# Designing a nanobody against a dimethyladenosine transferase

The target was a dimethyladenosine transferase from Actinomycetota, and the sequence used may represent a single domain of it.

Target sequence: MPASQYLQSRRRIVAAGPHEIFELLSDPAMHPVIDGSGTVRASRGAAEKLVLGSTFGMDMRLGVPYRITNRVVEFEQDKLIAWRHFNGHRWRYELEPVAGGTLVTETWDASRLRYKWVLRPLGFTRSTGPNMERTLERLAAHFAPEPR

The site combined strand residues, including Tyr66, Arg67, Thr69 and Arg84, with loop residues such as Leu62, Phe86, Asn87, Tyr115 and Leu122. Helical residues Val118, Leu119 and Phe124 added further nonpolar surface.

The binder was a nanobody of 125 residues. Numbering here runs sequentially along each chain and follows no antibody scheme.

Starting nanobody: DVQLVESGGGLVQPGGSLRLSCAASGRTSSIYVMGWFRQAPGKAREFVVAINVGGDTIDAVSLEGRFTISRDNAKNTVYLQINSLRPEDTAVYYCASRGPAPIELVLRPGGYDYWGQGTLVTVSS

Backbone model:
């Protein structure tokens, strides 16, 4: 599966307006809260709201602790934000108002990489879908009403 | 093949700064990722920082952001800026390179195909 395994999306309706969700996504301090992969540990330093071209450090763990620097490469206020990872792929969030809240589409986009095939032996094309589903579940839970 | 030549090591005072360079020559496909490792006496070689051709970086959390990598693709040279130097930063610093790779390989010495000879950084007490 050439291009399709390197461009994966998951979608979920979240019970909040696009602005509230976008403000969470634009706050690097909230990324560890919603991360479905289990590897994102903390944002680095005082968080500033992300805009196009913003860079932000993220403390990660994959056996050992390390820090990556991400760069925002796509941005439309309350509609779309994407950042580029060290591996060259992008994480993209798209927000569409719908009945019941906002349709959130999370996309892992490795389709533009020249050497994307190196990601396959490490299981990224297999694990990314489930990780995105977990991220969307945590995002939705964040905005869900408290149970009684 | 790839040859890596480090320079810039030396003796520095605590709290000081130092800039290391690593000039690469050879096959461009083998220098897509360039990184720095260090080895203190009696310890294993440990990851410091890495950078890809796109300028994206990764660094070890334990180093508290004191180590910054940059890259000049026209010169095939990477630089390591070390600030707020401490005695525990005393080590031989090695430049390494490899082709495109996932983070798991970038963090490990065994994930790199080419190595420089190393440059000694000594931080006096």

In the starting model, CDR2 formed backbone hydrogen bonds with the target's Arg67 and Thr69, and salt bridges with its Arg67 and Arg84. CDR3 lay against the target's Leu62, Tyr66, Phe86 and Leu122, while CDR1 touched its Tyr115.

All structures and outcomes below were predicted by computer, and none was tested experimentally. Each trial edited the current lead, meaning the best design up to that point, and was compared with it. Every edited residue belonged to the binder.

## Trial 1: Leu107→Glu

With Leu107→Glu in CDR3, predicted affinity decreased. The leucine had rested against the target's Tyr66, and the variant could not be placed on the target with confidence, so its contacts were unknown. A charged carboxylate was probably a poor substitute for a hydrocarbon side chain beside that ring. The starting design remained the current lead.

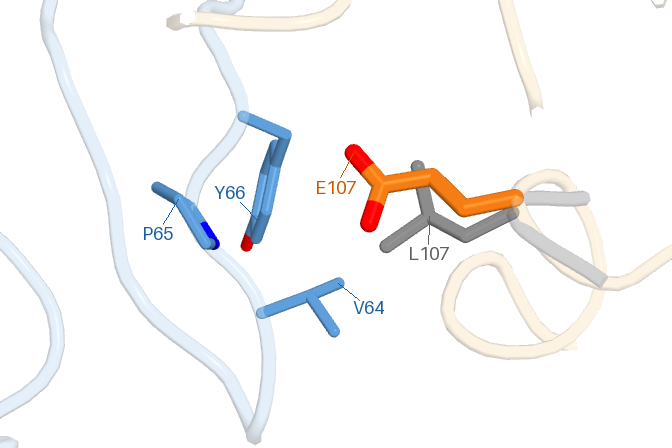
Leu107→Glu, superposed on the earlier pose near the target's Val64, Pro65 and Tyr66, with the old side chain gray, the new one orange and target residues blue. Here and below, any dashes link polar atoms that lie close in one sampled model; some don't hold up in repeat predictions, and the text doesn't count them.

## Trial 2: Asn52→Asp

Asn52→Asp in CDR2 sent computed binding sharply up. The asparagine had lain against the target's Phe86 and hydrogen-bonded to its backbone. Aspartate still touched the ring but bonded to the backbone of the target's Asn87 instead.

Nearby, the binder's Asp56 gained contact with the target's His85 and a hydrogen bond to the Gly88 backbone, and the binder's Ala101 formed a backbone hydrogen bond to Asn87. The binder's Ile58 lost touch with the target's Ile68. A carboxylate is a good acceptor for backbone NH groups, which may have let both CDR2 and CDR3 settle against this target loop. The variant became the current lead.

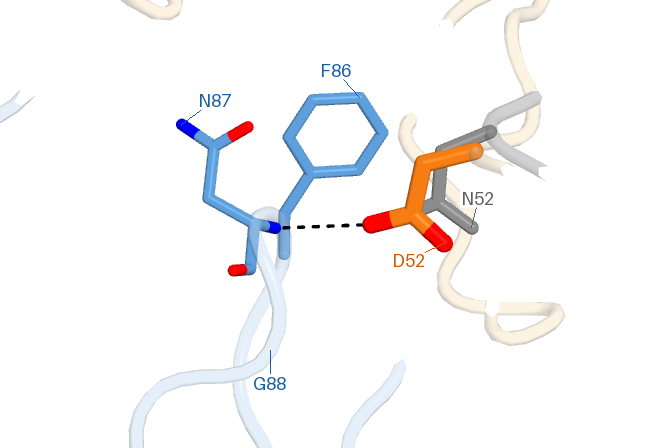
Asn52→Asp beside the target's Phe86, Asn87 and Gly88.

## Trial 3: Ala50→Leu + Gly55→Tyr + Asp59→Glu + Pro100→Met

The combination Ala50→Leu + Gly55→Tyr + Asp59→Glu + Pro100→Met left predicted affinity about the same. In CDR2, Leu50 pressed on the target's Phe86, which alanine had only grazed, and Tyr55 found no lasting partner. Glu59 kept the backbone bond to the target's Arg67 and formed a salt bridge with it. In CDR3, Met100 exchanged proline's contact with the target's Tyr115 for Val118 and Leu119.

Meanwhile, the binder's Asp56 lost its packing against the target's Arg84 and its bond to Gly88. Gains and losses may have cancelled, and none of the edits was kept.

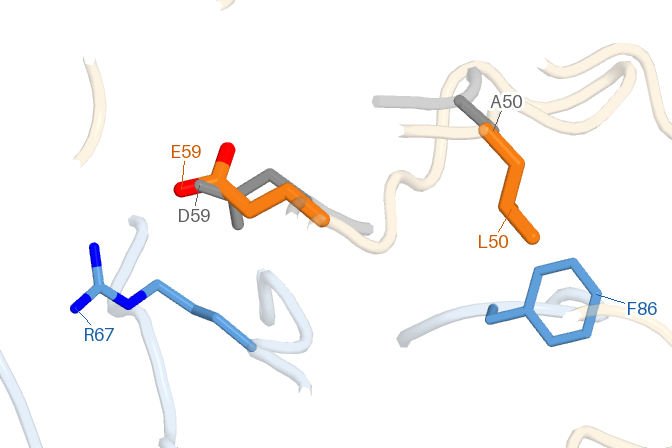
Asp59→Glu and Ala50→Leu with the target's Arg67 and Phe86.

## Trial 4: Ser29→Phe + Ile51→Thr + Pro102→Tyr + Glu104→Leu

Predicted affinity increased with Ser29→Phe + Ile51→Thr + Pro102→Tyr + Glu104→Leu. In CDR1, Phe29 reached the target's Tyr115, where serine had made no stable contact. Position 51 in CDR2 only brushed the target's Phe86, before and after.

In CDR3, proline at 102 had touched the target's Leu122, and tyrosine extended this to Leu62 and Phe124. Leu104 kept glutamate's contact with Leu62 but lost that with Leu122. Covering a greasy patch with more nonpolar side chains plausibly helped, although no single edit could be credited. All four passed into the current lead.

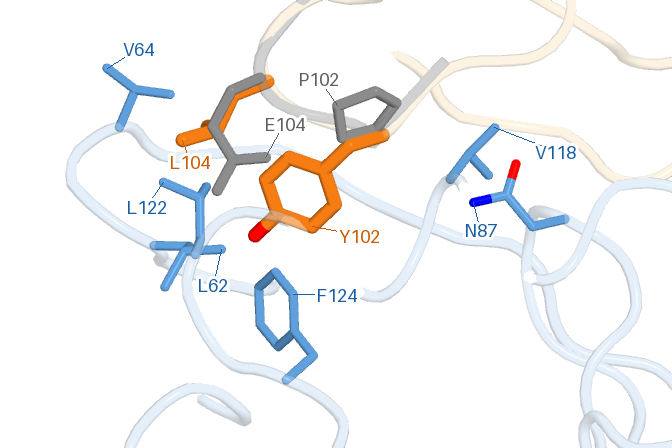
Pro102→Tyr and Glu104→Leu near the target's Leu62, Val64, Leu122 and Phe124.

## Trial 5: Val53→Tyr

Computed binding barely moved with Val53→Tyr. Neither side chain at this CDR2 position held a contact with the target, so the larger ring apparently had nothing to engage. Valine stayed.

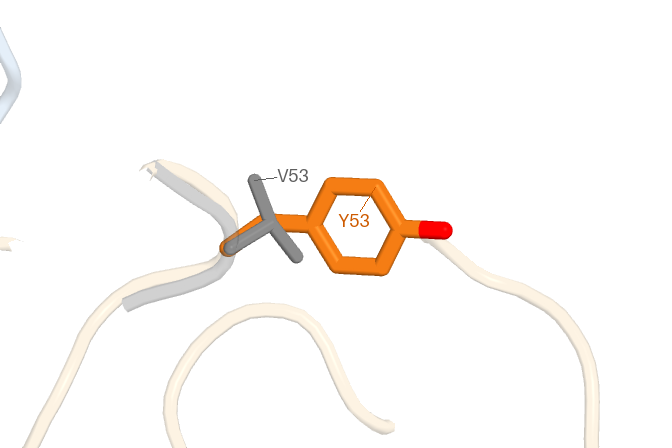
Val53→Tyr, with no target residue near enough to be drawn.

## Trial 6: Phe29→Ser + Asp52→Asn + Tyr102→Pro + Leu104→Tyr

Phe29→Ser + Asp52→Asn + Tyr102→Pro + Leu104→Tyr brought a large decrease in predicted affinity, and no reliable binding arrangement emerged. Three edits restored starting residues, removing the ring against the target's Tyr115, the carboxylate at its Asn87 backbone and the ring across its Leu62, Leu122 and Phe124. The fourth put a bulkier residue where leucine had met Leu62. Disturbing several parts of the interface at once probably explained the size of the loss. The current lead was unchanged.

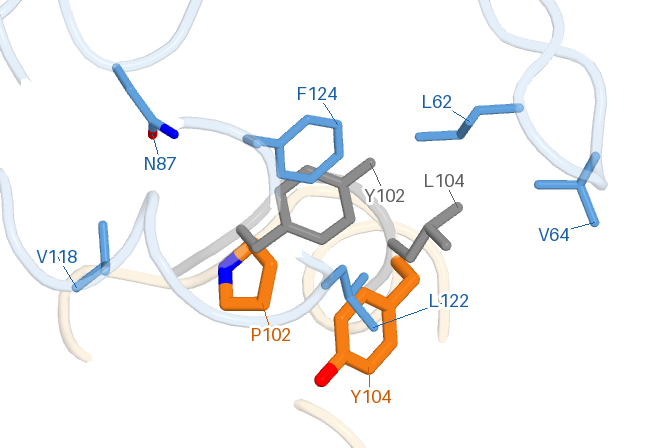
Tyr102→Pro and Leu104→Tyr, superposed on the earlier pose near the target's Leu62, Leu122 and Phe124.

## Trial 7: Asp52→Arg + Gly54→Asp + Asp56→Ser + Asp59→Ser

Computed binding went down steeply after Asp52→Arg + Gly54→Asp + Asp56→Ser + Asp59→Ser, all in CDR2. The variant's position on the target was too uncertain to interpret. In the current lead, Asp52 bonded to the target's Asn87 backbone, Asp56 and Asp59 paired with its Arg84 and Arg67, and Gly54 skimmed its Arg71 and Arg84. Serine cannot form salt bridges, and arginine at 52 brought positive charge toward an already basic surface. The new aspartate at 54 apparently could not compensate, and the set was dropped.

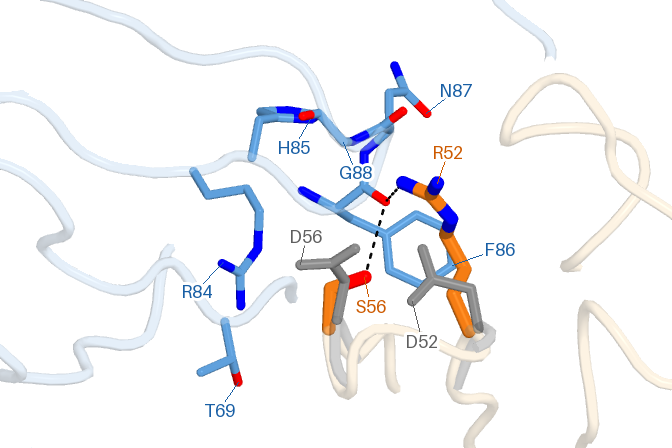
Asp56→Ser and Asp52→Arg near the target's Arg84, Phe86, Asn87 and Gly88.

## Trial 8: Leu104→Ile

Leu104→Ile in CDR3 made no real difference to predicted affinity. Leucine had sat against the target's Leu62, whereas isoleucine made only glancing contact with Leu62, Val64 and Leu122. The exact shape of this nonpolar side chain seemed to matter little. Leucine was retained.

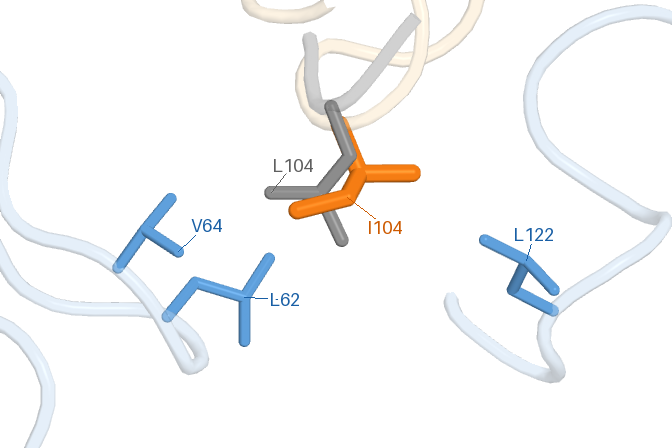
Leu104→Ile beside the target's Leu62, Val64 and Leu122.

## Trial 9: Ile58→Val

With Ile58→Val in CDR2, computed binding went up. Both residues nestled against the target's Tyr66, Ile68 and Phe86, so the contacts did not explain the gain. Valine is one carbon smaller and may have fitted more easily between the rings. It joined the current lead.

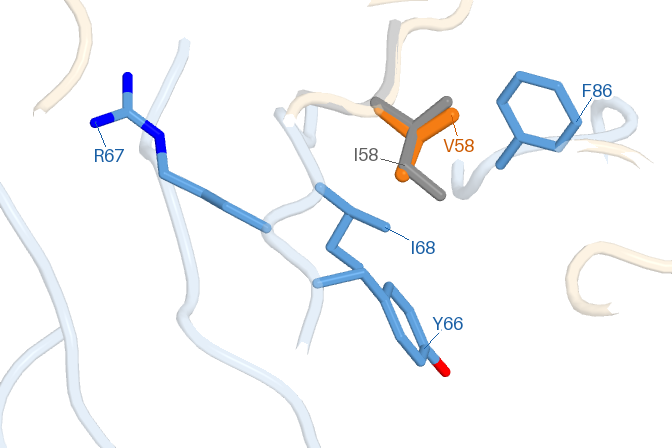
Ile58→Val among the target's Tyr66, Arg67, Ile68 and Phe86.

## Trial 10: Asp56→Gln

Asp56→Gln in CDR2 decreased predicted affinity. Aspartate had lain against the target's Arg84, His85 and Phe86, forming a salt bridge with Arg84 and a hydrogen bond to the Gly88 backbone. Glutamine kept only the Phe86 contact and a hydrogen bond to Arg84. The longer, neutral amide apparently could not serve both the arginine and the backbone, and aspartate stayed.

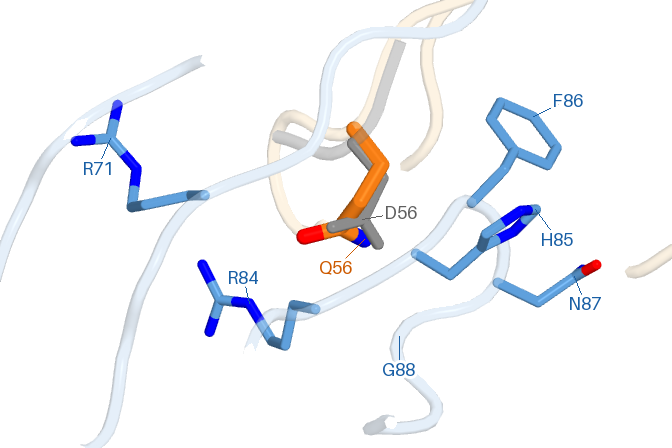
Asp56→Gln near the target's Arg84, His85, Phe86 and Gly88.

## Trial 11: Asp56→Ala + Asp59→Glu + Ala101→Glu + Val106→Leu

For Asp56→Ala + Asp59→Glu + Ala101→Glu + Val106→Leu, predicted affinity decreased greatly, and the model gave no dependable placement. Alanine at 56 removed the carboxylate that had paired with the target's Arg84. The other edits enlarged residues that had met the target's Arg67, Asn87 and Phe86, respectively.

Glu59 had been accommodated in trial 3, making it a less likely culprit. Loss of Asp56 or crowding by the CDR3 residues at 101 and 106 could each have contributed. Nothing was carried forward.

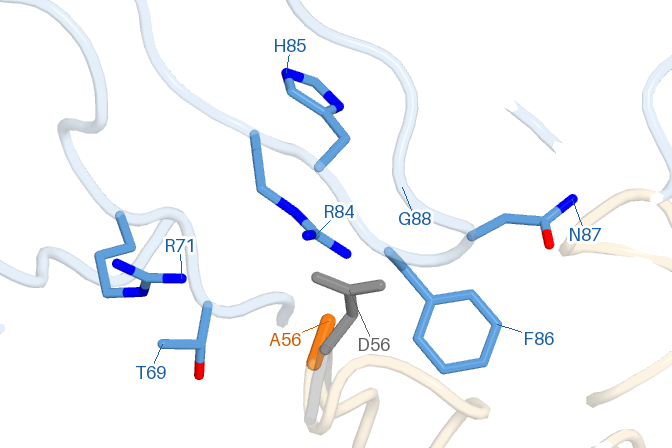
Asp56→Ala near the target's Arg84, His85, Phe86 and Gly88.

## Trial 12: Val53→Tyr

Val53→Tyr, now tried alongside Val58, again left computed binding essentially level. Like valine, the tyrosine had no consistent target partner. The neighboring binder residue Asp52 registered contact with the target's Phe86, without evident benefit. The current lead kept its valine.

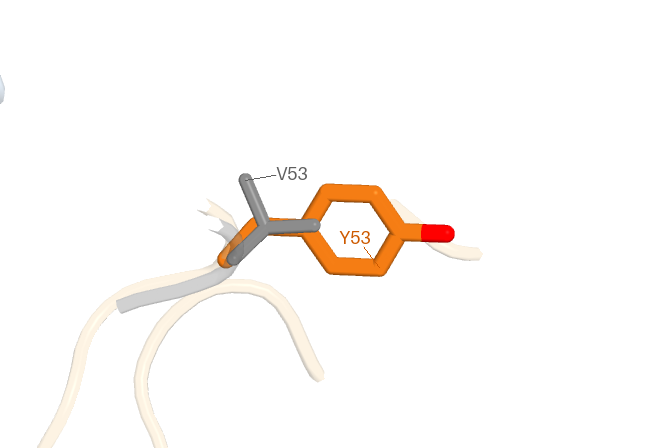
Val53→Tyr, with no target residue within drawing range.

## Trial 13: Asp56→Gly

Computed binding went down with Asp56→Gly. Without a side chain, this position only grazed the target's Arg84 and Phe86, and the salt bridge and Gly88 hydrogen bond disappeared. The binder's Asp52 took up a salt bridge with Arg84, and both it and the binder's Val33 gained contact with Phe86, but this did not make up the loss. Together with the glutamine result, this suggested that position 56 needed its own carboxylate. The edit was discarded.

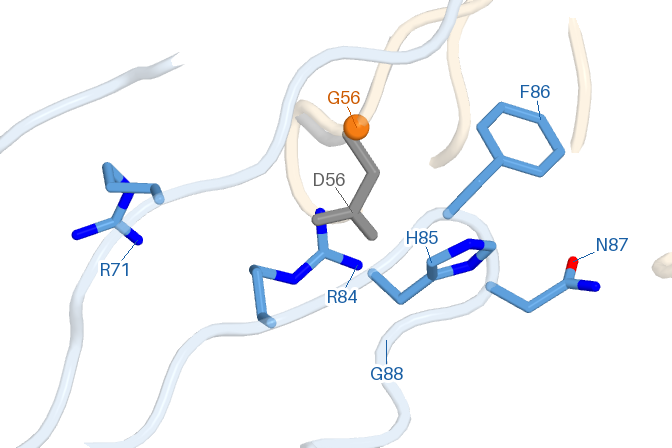
Asp56→Gly beside the target's Arg84, Phe86 and Gly88.

## Trial 14: Pro100→Lys

Predicted affinity decreased when CDR3 received Pro100→Lys. Proline had touched the target's Tyr115. Lysine kept that contact, added Asn87 and Val118, and hydrogen-bonded to the backbones of Asn87 and Arg114, so contacts alone did not account for the result. Partly burying a charge, or losing proline's rigidity, may have cost more than the new interactions returned. Proline remained.

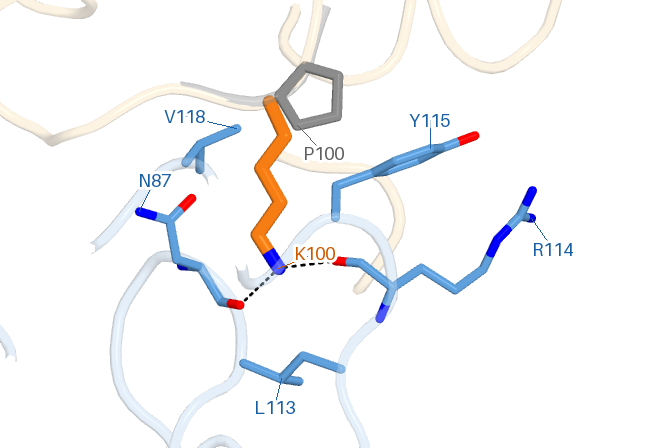
Pro100→Lys near the target's Asn87, Arg114, Tyr115 and Val118.

## Trial 15: Phe29→Val

After Phe29→Val in CDR1, predicted affinity held roughly steady. Valine leaned on the target's Tyr115 as phenylalanine had, suggesting that a nonpolar side chain sufficed and a ring was optional. The current lead kept phenylalanine.

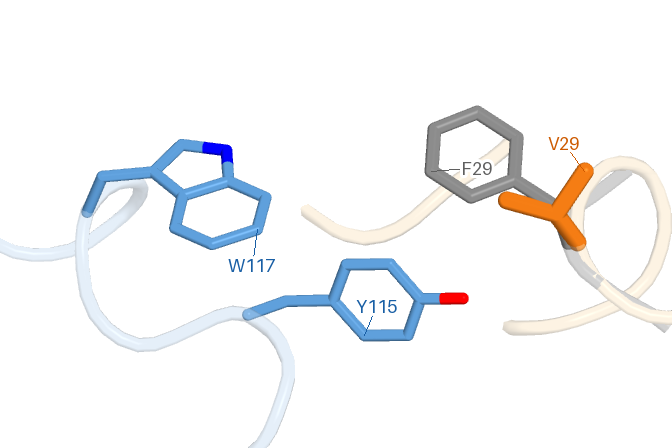
Phe29→Val beside the target's Tyr115 and Trp117.

## Trial 16: Tyr102→Phe

Tyr102→Phe in CDR3 increased predicted affinity. Phenylalanine preserved tyrosine's contacts with the target's Leu62, Leu122 and Phe124 and also reached Leu119 and Pro121. The binder's Asp52 again registered contact with the target's Phe86. A hydroxyl is costly to bury without a hydrogen-bond partner, so removing it probably let the ring sit more snugly in this hydrophobic patch. This variant became the current lead.

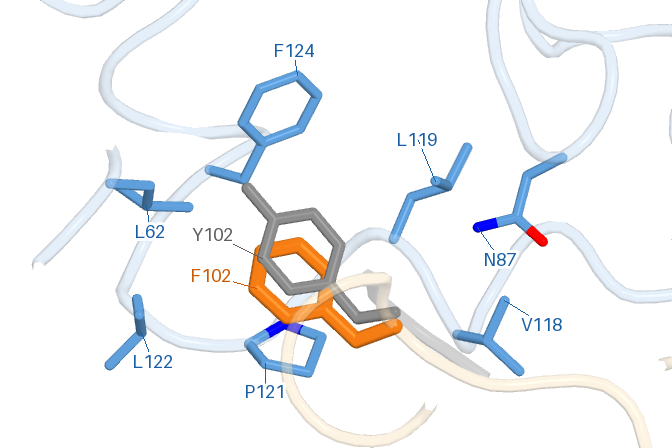
Tyr102→Phe among the target's Leu62, Leu119, Pro121, Leu122 and Phe124.

## Trial 17: Phe29→His + Gly55→Arg + Asp56→Arg + Leu104→Asn

With Phe29→His + Gly55→Arg + Asp56→Arg + Leu104→Asn, computed binding went far down. His29 lost the contact with the target's Tyr115, and Arg55 found no firm partner where glycine had brushed the target's Arg71. Arg56 touched the target's Phe86 and Gly88 but placed a positive charge beside Arg84, in place of the salt bridge.

Asn104 gave up the target's Leu62 and only skimmed Leu122, while the binder's Phe102 lost contact with Pro121. Charge repulsion and poorer nonpolar packing probably acted together. None of these edits was adopted.

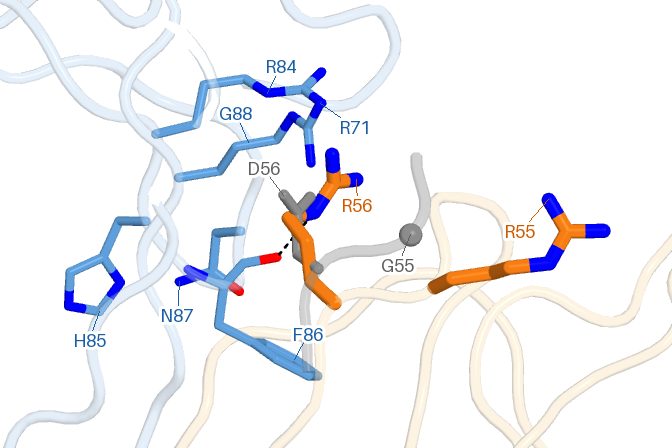
Asp56→Arg and Gly55→Arg near the target's Arg71, Arg84, Phe86 and Gly88.

## Trial 18: Asp52→Asn

The reversion Asp52→Asn decreased predicted affinity. The residue's hydrogen bond moved from the target's Asn87 backbone back to that of Phe86. The binder's Asp56 lost its packing on Arg84 and its bond to Gly88, and the binder's Val58 lost the target's Ile68.

New contacts, from the binder's Gly54 backbone to Arg84 and its Phe102 to Asn87, did not compensate. This largely mirrored trial 2 and supported the inference that Asp52 helped to seat its neighbors. Aspartate was kept.

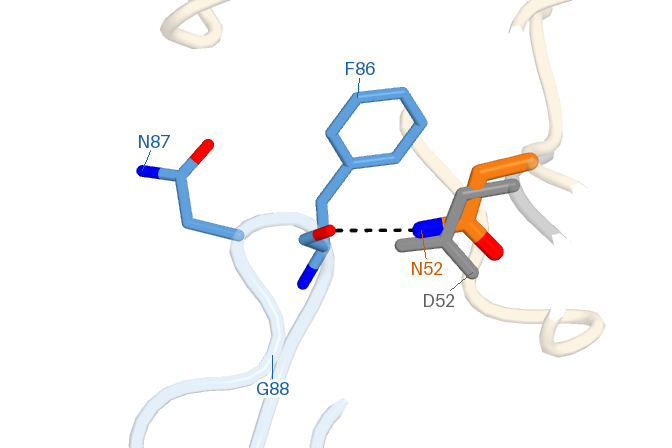
Asp52→Asn beside the target's Phe86, Asn87 and Gly88.

## The final design

The best design overall came from trial 16. Relative to the start, it carried Ser29→Phe + Ile51→Thr + Asn52→Asp + Ile58→Val + Pro102→Phe + Glu104→Leu. Its predicted affinity was much higher, and its interface was modelled with confidence.

Final nanobody: DVQLVESGGGLVQPGGSLRLSCAASGRTFSIYVMGWFRQAPGKAREFVVATDVGGDTVDAVSLEGRFTISRDNAKNTVYLQINSLRPEDTAVYYCASRGPAFILLVLRPGGYDYWGQGTLVTVSS

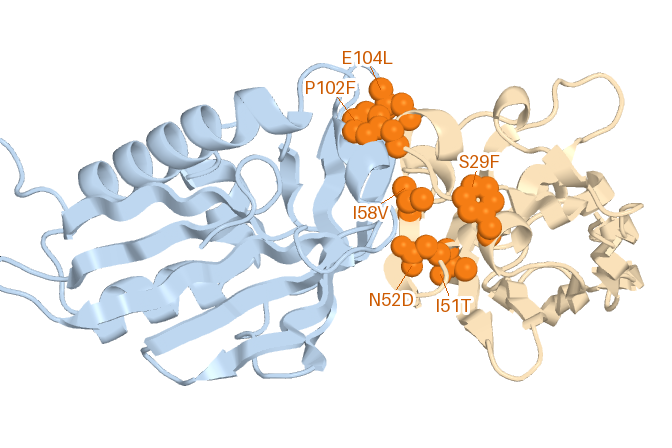
The whole final complex, with the target pale blue, the binder pale orange and the side chains that differ from the start as orange spheres.

## What this target wants from a binder

The predictions favored an acidic CDR2, with Asp52 at the target's Asn87 backbone and Asp56 engaging its Arg84 and Gly88. The binder's Thr57 and Asp59 paired with the target strand at Thr69 and Arg67, although neither was tested alone. Between them, valine at 58 was preferred to isoleucine against the target's Tyr66, Ile68 and Phe86.

Elsewhere, the predictions favored nonpolar side chains. Phenylalanine at binder position 102 best suited the patch around the target's Leu62, Leu122 and Phe124, and Leu107 suited its Tyr66. The unchanged Ile103 and Val106 covered the target's Phe86. Leucine or isoleucine served at 104, and phenylalanine or valine at 29, while extra bulk at 53 gained nothing.

The predictions argued against replacing the aspartates at 52 and 56, bringing positive charge near the target's Arg84, or introducing lysine at binder position 100 or glutamate at 107.